Engineer: An isoleucine on one helix of this target is ringed by antibody side chains. The target is an XRE-family helix-turn-helix transcriptional regulator from Lachnospiraceae: MDIFEVFVDMQATGDKIKQLRKQNHYKVFDLANALGLESEQAIYKWQRGQCLPNADNLVRLSILFGCHIDDILVHNMTAGEDESPLLPLCA

The starting Fv is: VH: QVQLVESGAEVKKPGSSVKVSCKASGGTFSRLIFSWVRQAPGQGPEWMGGILRLLDMTKYAPKFQGRVTITADDFAGTVYMELSSLRSEDTAMYYCAKLLNKYGRRGLDVWGKGTTVTVSS VL: QSVLTQPPSVSAAPGQKVTISCSGSSSDDDGGGFSWYQQLPGTAPKLLIYDYNQRLSGIPDRFSGSKSGTSATLGITGLQTGDEADYYCGTDVDAITLEQVFGGGTKLTVL

Folding the sequences together gives this model.
């Protein structure tokens, strides 16, 4: 039996975060403030797919966006590939 | 679905305080966003404040700032609104309501039946 | 400083159409949505429409909402005697500000 590998699609997740933010009409500045972030840069990094929100911020985003964490994270499943990337996290 | 039930009607004297509870059932309590809204006889609804417990966010309408306190007890699944220094003008129906859980713009989709607070000597 | 102004009353015969307006006096230019609520006598408000024109599930399509400039409009076609109620507009809520503003209400009378 082949092992299935499940990856968070970083770019698709970033695109989803941007979509959800715009659907809720949050400016990046206001969202950063609500999350207690030091600057807007973490949000831009998430939206560009450079890194994922940490677990605490995924929970906070799910509530601010009115959805579940599974609606934010976009995943792919592939069979038996040997180059699973480590997923960088940021704020 | 989510249901909201406020505590029973109260009659209070001027200068006293009232604390109304709102028991939520259904859904995940900590993810719900609550508003307290009152409605004086013959008037429209008036937003008093709201709470999102999980993010420790509580907001009050400027008219009630300093007199209203909104709190929540996650284990009891209950939100509270306490209004102090009561006056006859505070006689109204008091509602708890929750925010619609959908992407985009939202309204208050579930309301309790309301509870009457009467302030008289 | 948001104030939502509604006409105090409207009336029409059964089967006709009526519209109820809601105008803001604030400088809310970020496109905050509007909601419409129906309040039957002795009951809590019931959400009909949010985000200007989104009907809540279970609301008949003879209830509609629209936007014109800084005003929102509730339309009710095929009026029924059971539609006689108070109708309120309100600003939609987001999870960051939590603030809401309601209009003073419009009493709909069906002849």

What holds them together?

Analyst: These structures and binding outcomes are all computed, and none comes from an experiment. Numbering runs sequentially along each chain, with HC for heavy and LC for light. HC Arg31, Leu52 and Leu54 surround that isoleucine, target Ile63. CDR-H3 reaches target Leu20, Asn24 and Asp71, while CDR-L3 meets target Tyr26.

Engineer: HC Lys102 in CDR-H3 grazes target Phe65 and Gly66. Is Lys102Pro predicted to improve binding?

Analyst: No, predicted binding declines, and no reliable pose emerges. Proline may force an unsuitable backbone shape on the loop.

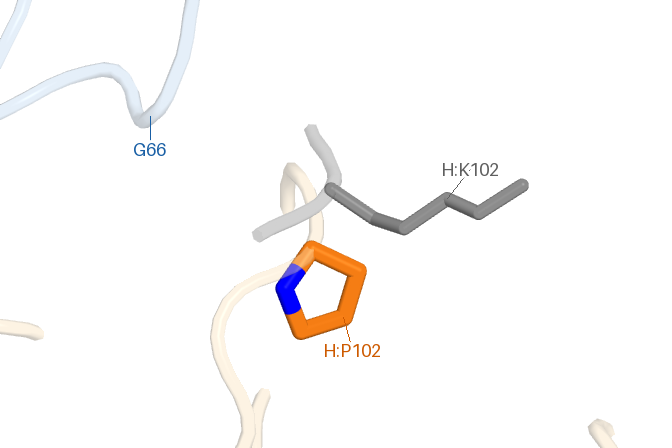
HC Lys102Pro near target Gly66, with the old side chain gray, the new one orange and target residues blue. Here and below, any dashes link polar atoms that lie close in one sampled model; some don't hold up in repeat predictions, and the text doesn't count them.

Engineer: Next, HC Lys102His comes with HC Met57Ile, at a CDR-H2 position without steady contact. How does this candidate rank against the start?

Analyst: It is predicted to bind more strongly and becomes the working design. HC His102 keeps lysine's light contacts and HC Ile57 brushes target Ala34 and Leu64, though HC Arg106 loses its hydrogen bond to the Leu64 backbone. Extra nonpolar contact may help, but neither substitution is isolated.

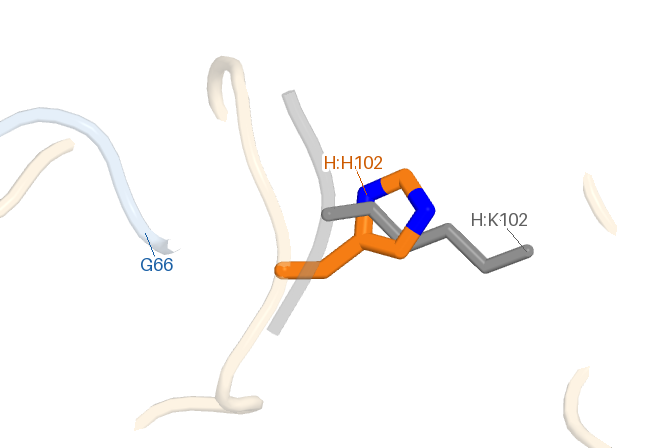
HC Lys102His beside target Gly66.

Engineer: HC Arg105 rests against target His25. Is weaker binding predicted for Arg105Tyr?

Analyst: No, comparable binding is expected, so arginine stays. The tyrosine instead lies against target Ile63 and Gly66, hydrogen-bonding to the Ile63 backbone. Neighboring loop residues gain contacts, but HC Arg31 and Tyr103 each lose a hydrogen bond, so the changes may cancel.

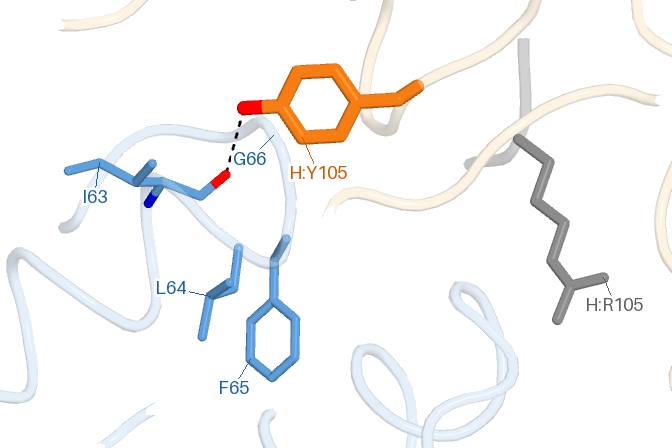
HC Arg105Tyr near target Ile63 through Gly66, with the old binder laid onto the new pose.

Engineer: HC Arg31 in CDR-H1 hydrogen-bonds to target Ser62 and leans on Ile63. Does Arg31His reduce computed affinity?

Analyst: No, predicted affinity rises sharply, and this becomes the working design. Histidine keeps the Ile63 contact without the hydrogen bond, while HC Leu54 gains target Arg60 and HC Leu55 gains target Leu35. The compact ring may let those leucines settle closer.

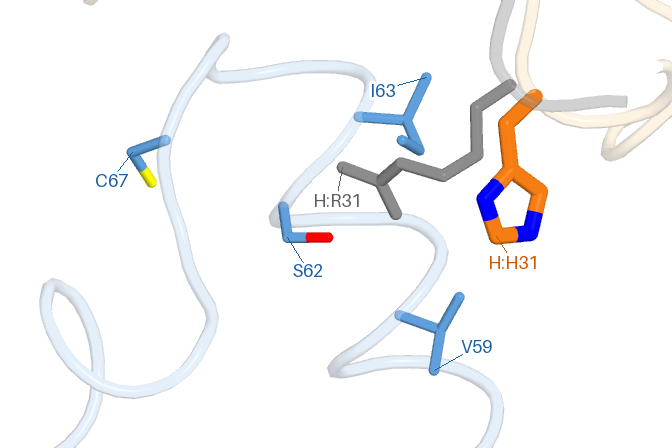
HC Arg31His among target Val59, Ser62, Ile63 and Cys67.

Engineer: HC Leu55 sits against target Leu35, Arg60 and Leu64, and LC Asp30 in CDR-L1 grazes target His25. Are HC Leu55Lys and LC Asp30Thr worth making together?

Analyst: Probably not; binding is predicted to fall steeply, with no dependable pose. A positive charge among leucines and beside an arginine is a plausible cause, though the threonine could contribute.

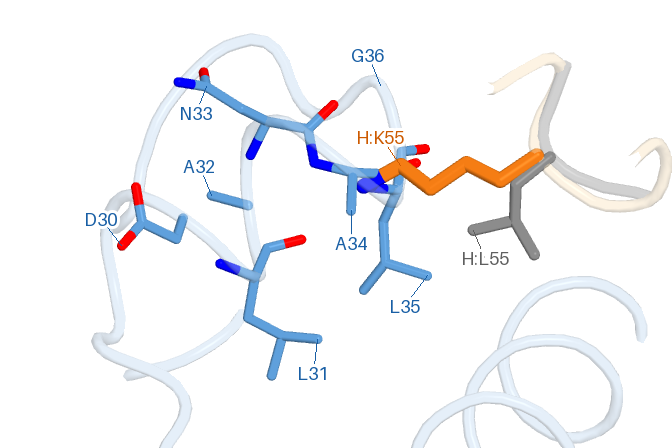
HC Leu55Lys laid onto the earlier pose, beside target Asp30 through Gly36.

Engineer: LC Gly32 in CDR-L1 has no steady target contact. What does Gly32Asn do to modelled affinity?

Analyst: It lowers predicted affinity. Asparagine makes no steady contact either, so contacts don't explain the drop. The loop may need glycine's flexibility.

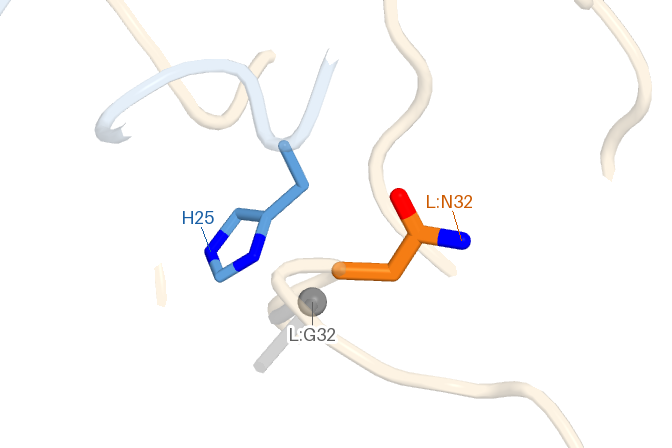
LC Gly32Asn near target His25.

Engineer: HC Tyr103 lies against target Leu20, Cys67 and Asp71, hydrogen-bonding to Asp71 and, backbone to backbone, to Gly66. HC Gly104 skims target Gln23, Asn24 and Phe65. Are Tyr103Lys and Gly104Ala together expected to improve binding?

Analyst: No, predicted binding declines greatly. Lysine keeps only the backbone bond, alanine touches as lightly as glycine, and HC Arg106 loses its hydrogen bond to target Asn24. Losing the ring probably matters, as lysine's charge wins no contact with Asp71, but alanine may share the blame.

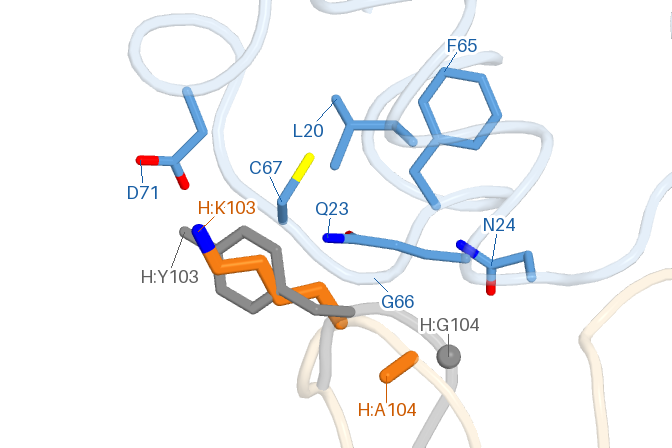
HC Tyr103Lys and Gly104Ala near target Leu20, Asn24, Gly66 and Asp71.

Engineer: Take HC Gly104Ile with LC Asp30Gln and LC Gly31Ser. Besides the light contacts of HC Gly104 and LC Asp30, the LC Gly31 backbone hydrogen-bonds to target His25. Which is predicted to bind more strongly, candidate or working design?

Analyst: The working design, by a wide predicted margin. The candidate finds no reliable pose. Either glycine may occupy a spot that tolerates little bulk, but the effects can't be separated.

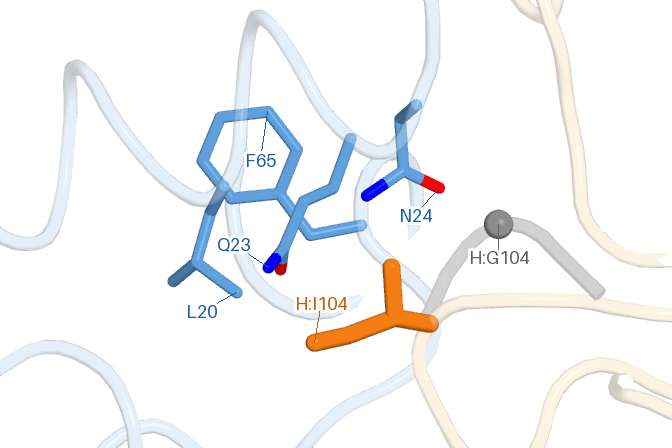
HC Gly104Ile beside target Leu20, Gln23, Asn24 and Phe65.

Engineer: HC Thr58 has no steady contact, LC Asp30 grazes target His25, and LC Ala95 in CDR-L3 brushes target Tyr26 and Leu64. Is weaker binding expected from HC Thr58Ile, LC Asp30Arg and LC Ala95Pro?

Analyst: No, better binding is expected, and all three enter the working design. LC Pro95 sits against Tyr26, and HC Leu54 gains target Val59. HC Ile58 makes no steady contact, and LC Arg30 only grazes His25. Proline suits an aromatic face and may stiffen the loop, although its share is unresolved.

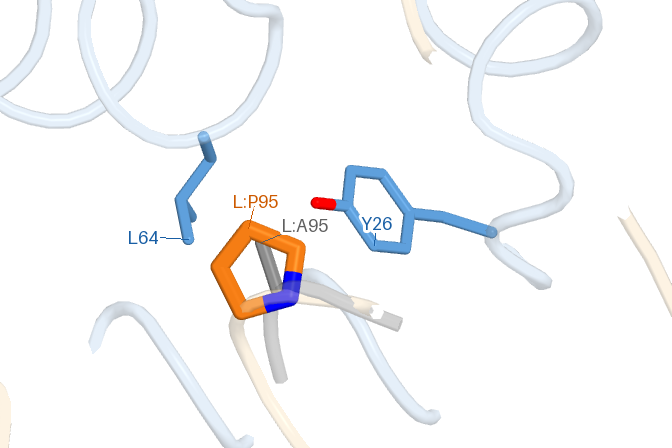
LC Ala95Pro beside target Tyr26 and Leu64.

Engineer: Neither HC Leu32 in CDR-H1 nor LC Leu56 in CDR-L2 steadily touches the target. Does combining HC Leu32Asp and LC Leu56Ala reduce computed affinity?

Analyst: Yes, predicted affinity drops steeply. Neither new residue makes steady contact. HC Asn101 gains a hydrogen bond to the target Ile63 backbone and LC Arg30 reaches target Tyr26, but HC Leu54 loses target Val59 and Arg60, and HC Leu55 loses target Ala34. That suggests an indirect disturbance of CDR-H2.

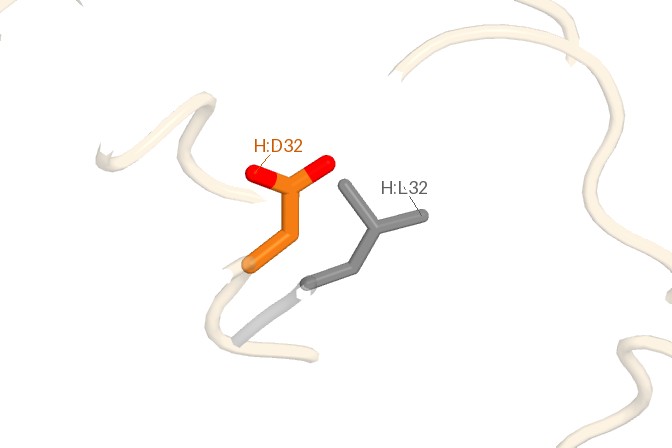
HC Leu32Asp, with the old binder laid onto the new pose and no target residue close enough to draw.

Engineer: HC Leu100, LC Tyr52 and LC Gln100 also lack steady contacts. Is a candidate with HC Leu100Tyr, LC Tyr52Asn and LC Gln100Pro worthwhile?

Analyst: Not for binding; no change is expected, so the working design stands. LC Ile96 picks up target Asp30, but the substituted positions stay off the interface.

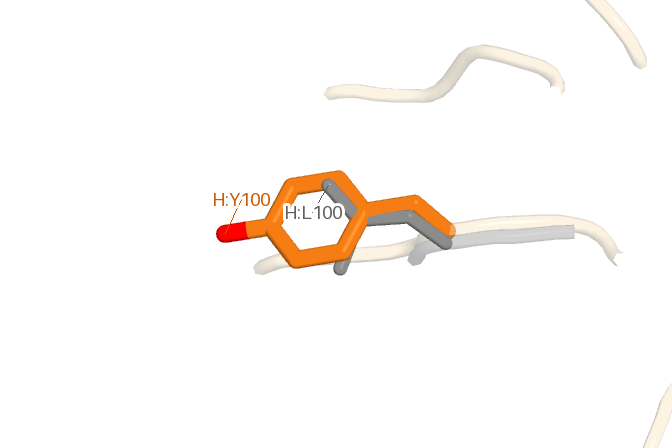
HC Leu100Tyr, with no target residue close enough to draw.

Engineer: What does HC Leu32Asp do alongside LC Asp92Gly, in CDR-L3? Neither original residue has a steady contact.

Analyst: The pair greatly lowers predicted affinity and leaves no trustworthy pose. Suspicion falls on HC Leu32Asp, shared with the earlier steep drop, though it is still not isolated.

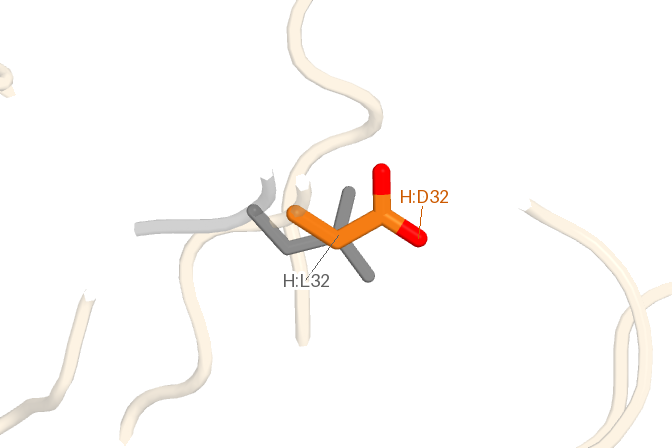
HC Leu32Asp, with no target residue in drawing range.

Engineer: HC Asn101 hydrogen-bonds to target Asn24 and the Leu64 backbone, and rests on Gly66. Does Asn101Asp improve modelled binding?

Analyst: No, predicted binding is far weaker. Aspartate merely brushes Gly66, while HC Leu54 loses target Val59 and HC Leu55 loses target Ala34 and Leu35. Asparagine's amide can donate a hydrogen bond to a backbone carbonyl and aspartate cannot, which probably unseats the loop.

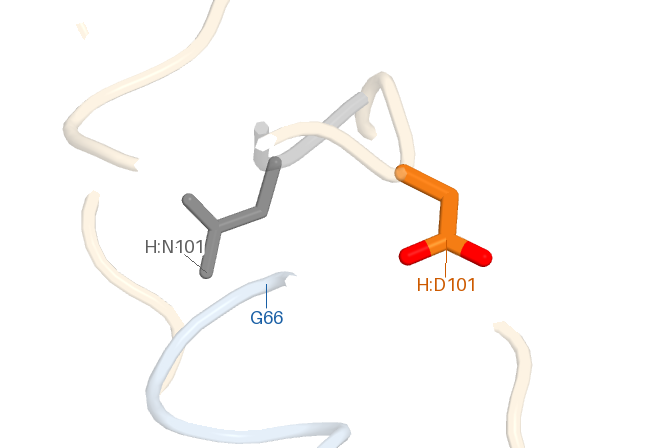
HC Asn101Asp near target Gly66, with the old binder laid onto the new pose.

Engineer: LC Glu99 in CDR-L3 has no steady contact. How does Glu99Arg rank against the working design?

Analyst: They look equivalent in the predictions, so glutamate stays. LC Pro95 gains target Leu64, but the arginine finds no partner, which may be why reversing the charge matters little.

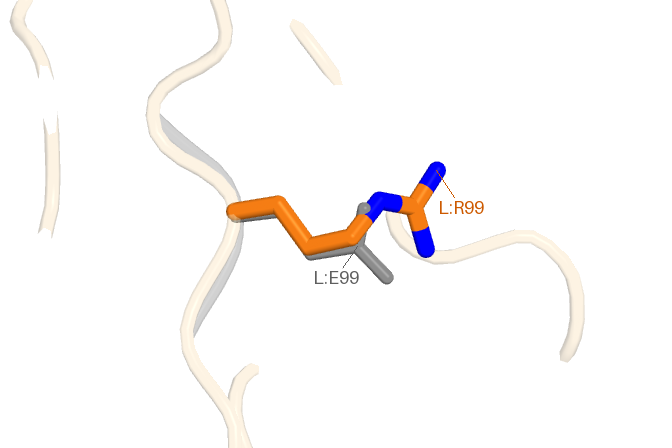
LC Glu99Arg, with no target residue close enough to draw.

Engineer: Is weaker binding expected from HC Leu32Asp alone, at that position without steady contact?

Analyst: Yes, much weaker binding is predicted, with no reliable pose. This substitution is sufficient to account for both earlier drops involving it. The leucine probably supports the binding loops from within, where a charge would be costly.

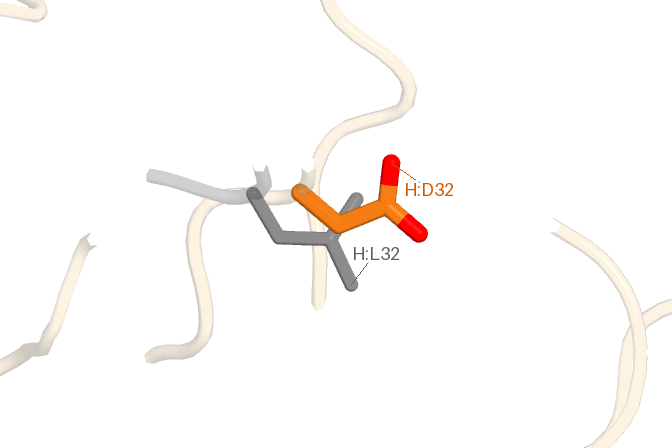
HC Leu32Asp alone, with no target residue in drawing range.

Engineer: HC His31 touches target Ile63, and HC Leu55 touches target Ala34, Leu35, Arg60 and Leu64. HC Tyr103 keeps its earlier contacts, plus a backbone bond to target Phe65. Do His31Ile, Leu55Phe and Tyr103His together reduce computed affinity?

Analyst: Yes, predicted affinity falls sharply. HC Ile31 holds Ile63 and HC Phe55 trades Leu35 for Ile63, but HC His103 only skims the target, without tyrosine's hydrogen bonds. HC Leu54 loses target Val59 and Arg60, and HC Asn101 its bond to target Asn24. The shorter ring is a likely contributor, though not a proven one.

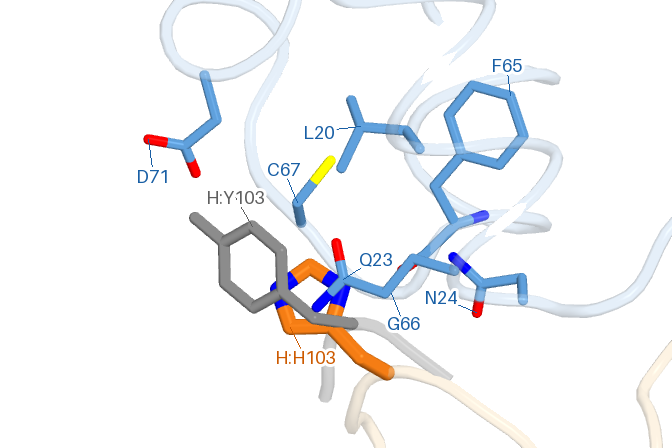
HC Tyr103His near target Leu20, Phe65, Gly66, Cys67 and Asp71.

Engineer: LC Val93 has no steady contact, and LC Asp94 rests against target Tyr26. Are Val93Gly and Asp94Ser worth making?

Analyst: Not for binding; no change is predicted, and neither is kept. Glycine makes no steady contact and serine only brushes Tyr26, suggesting that aspartate's contact adds little.

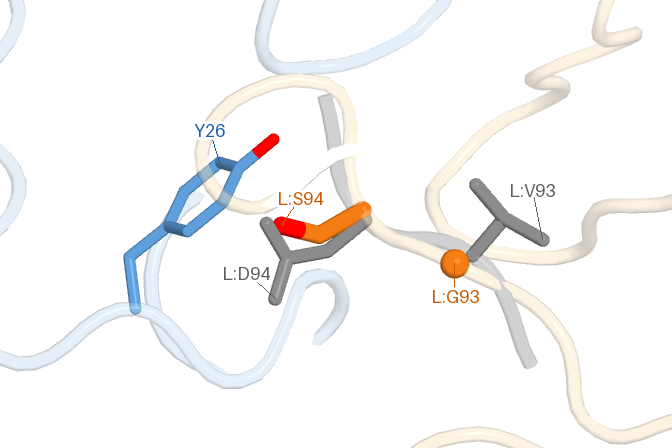
LC Asp94Ser and Val93Gly near target Tyr26.

Engineer: What does combining HC Leu100Tyr, LC Leu56Ala and LC Glu99Arg do, at positions all lacking steady contacts?

Analyst: Nothing meaningful; predicted affinity holds steady, and the working design stands. None of the new side chains engages the target.

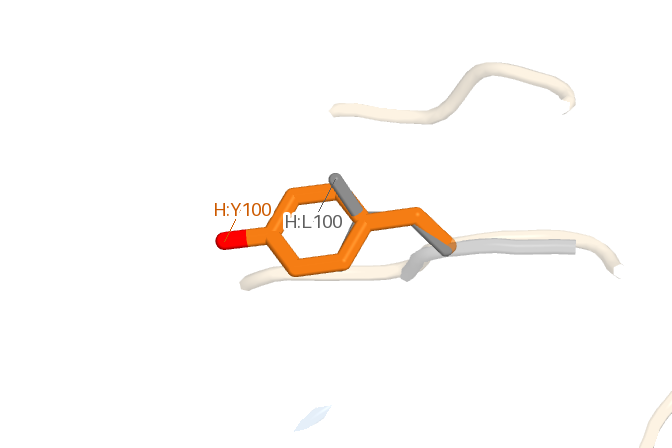
HC Leu100Tyr, with no target residue in drawing range.

Engineer: Which design is best overall?

Analyst: The one carrying HC Arg31His, Met57Ile, Thr58Ile and Lys102His with LC Asp30Arg and Ala95Pro. It has a confidently modelled interface and far stronger predicted binding than the start: VH: QVQLVESGAEVKKPGSSVKVSCKASGGTFSHLIFSWVRQAPGQGPEWMGGILRLLDIIKYAPKFQGRVTITADDFAGTVYMELSSLRSEDTAMYYCAKLLNHYGRRGLDVWGKGTTVTVSS VL: QSVLTQPPSVSAAPGQKVTISCSGSSSDDRGGGFSWYQQLPGTAPKLLIYDYNQRLSGIPDRFSGSKSGTSATLGITGLQTGDEADYYCGTDVDPITLEQVFGGGTKLTVL

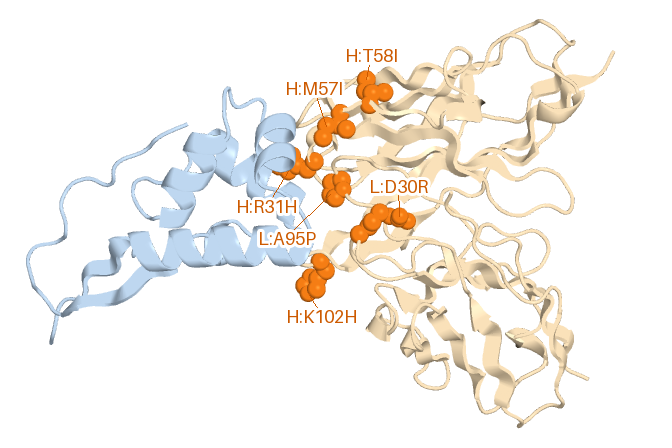
The final complex, target pale blue and binder pale orange, with side chains that differ from the start as orange spheres.

Engineer: So what does this target want from a binder?

Analyst: The predictions favor compact packing around target Ile63, with histidine rather than arginine at HC 31. Leucines at HC 52, 54 and 55 cover that residue and nearby target Ala34, Leu35, Val59, Arg60 and Leu64.

In CDR-H3, they favor an amide at HC 101 for target Asn24 and the Leu64 backbone, and a tyrosine at HC 103 spanning target Leu20, Cys67 and Asp71. HC Gly104 and Arg106 add hydrogen bonds to Asn24. Target Tyr26 appears suited to nonpolar partners, LC Pro95 and Ile96.

They disfavor aspartate at HC 32 or 101, proline at HC 102 and asparagine at LC 32. On evidence from combined substitutions only, they also argue against lysine at HC 55, replacing HC Tyr103 and enlarging HC Gly104. Even a position with no target contact can matter greatly to predicted binding.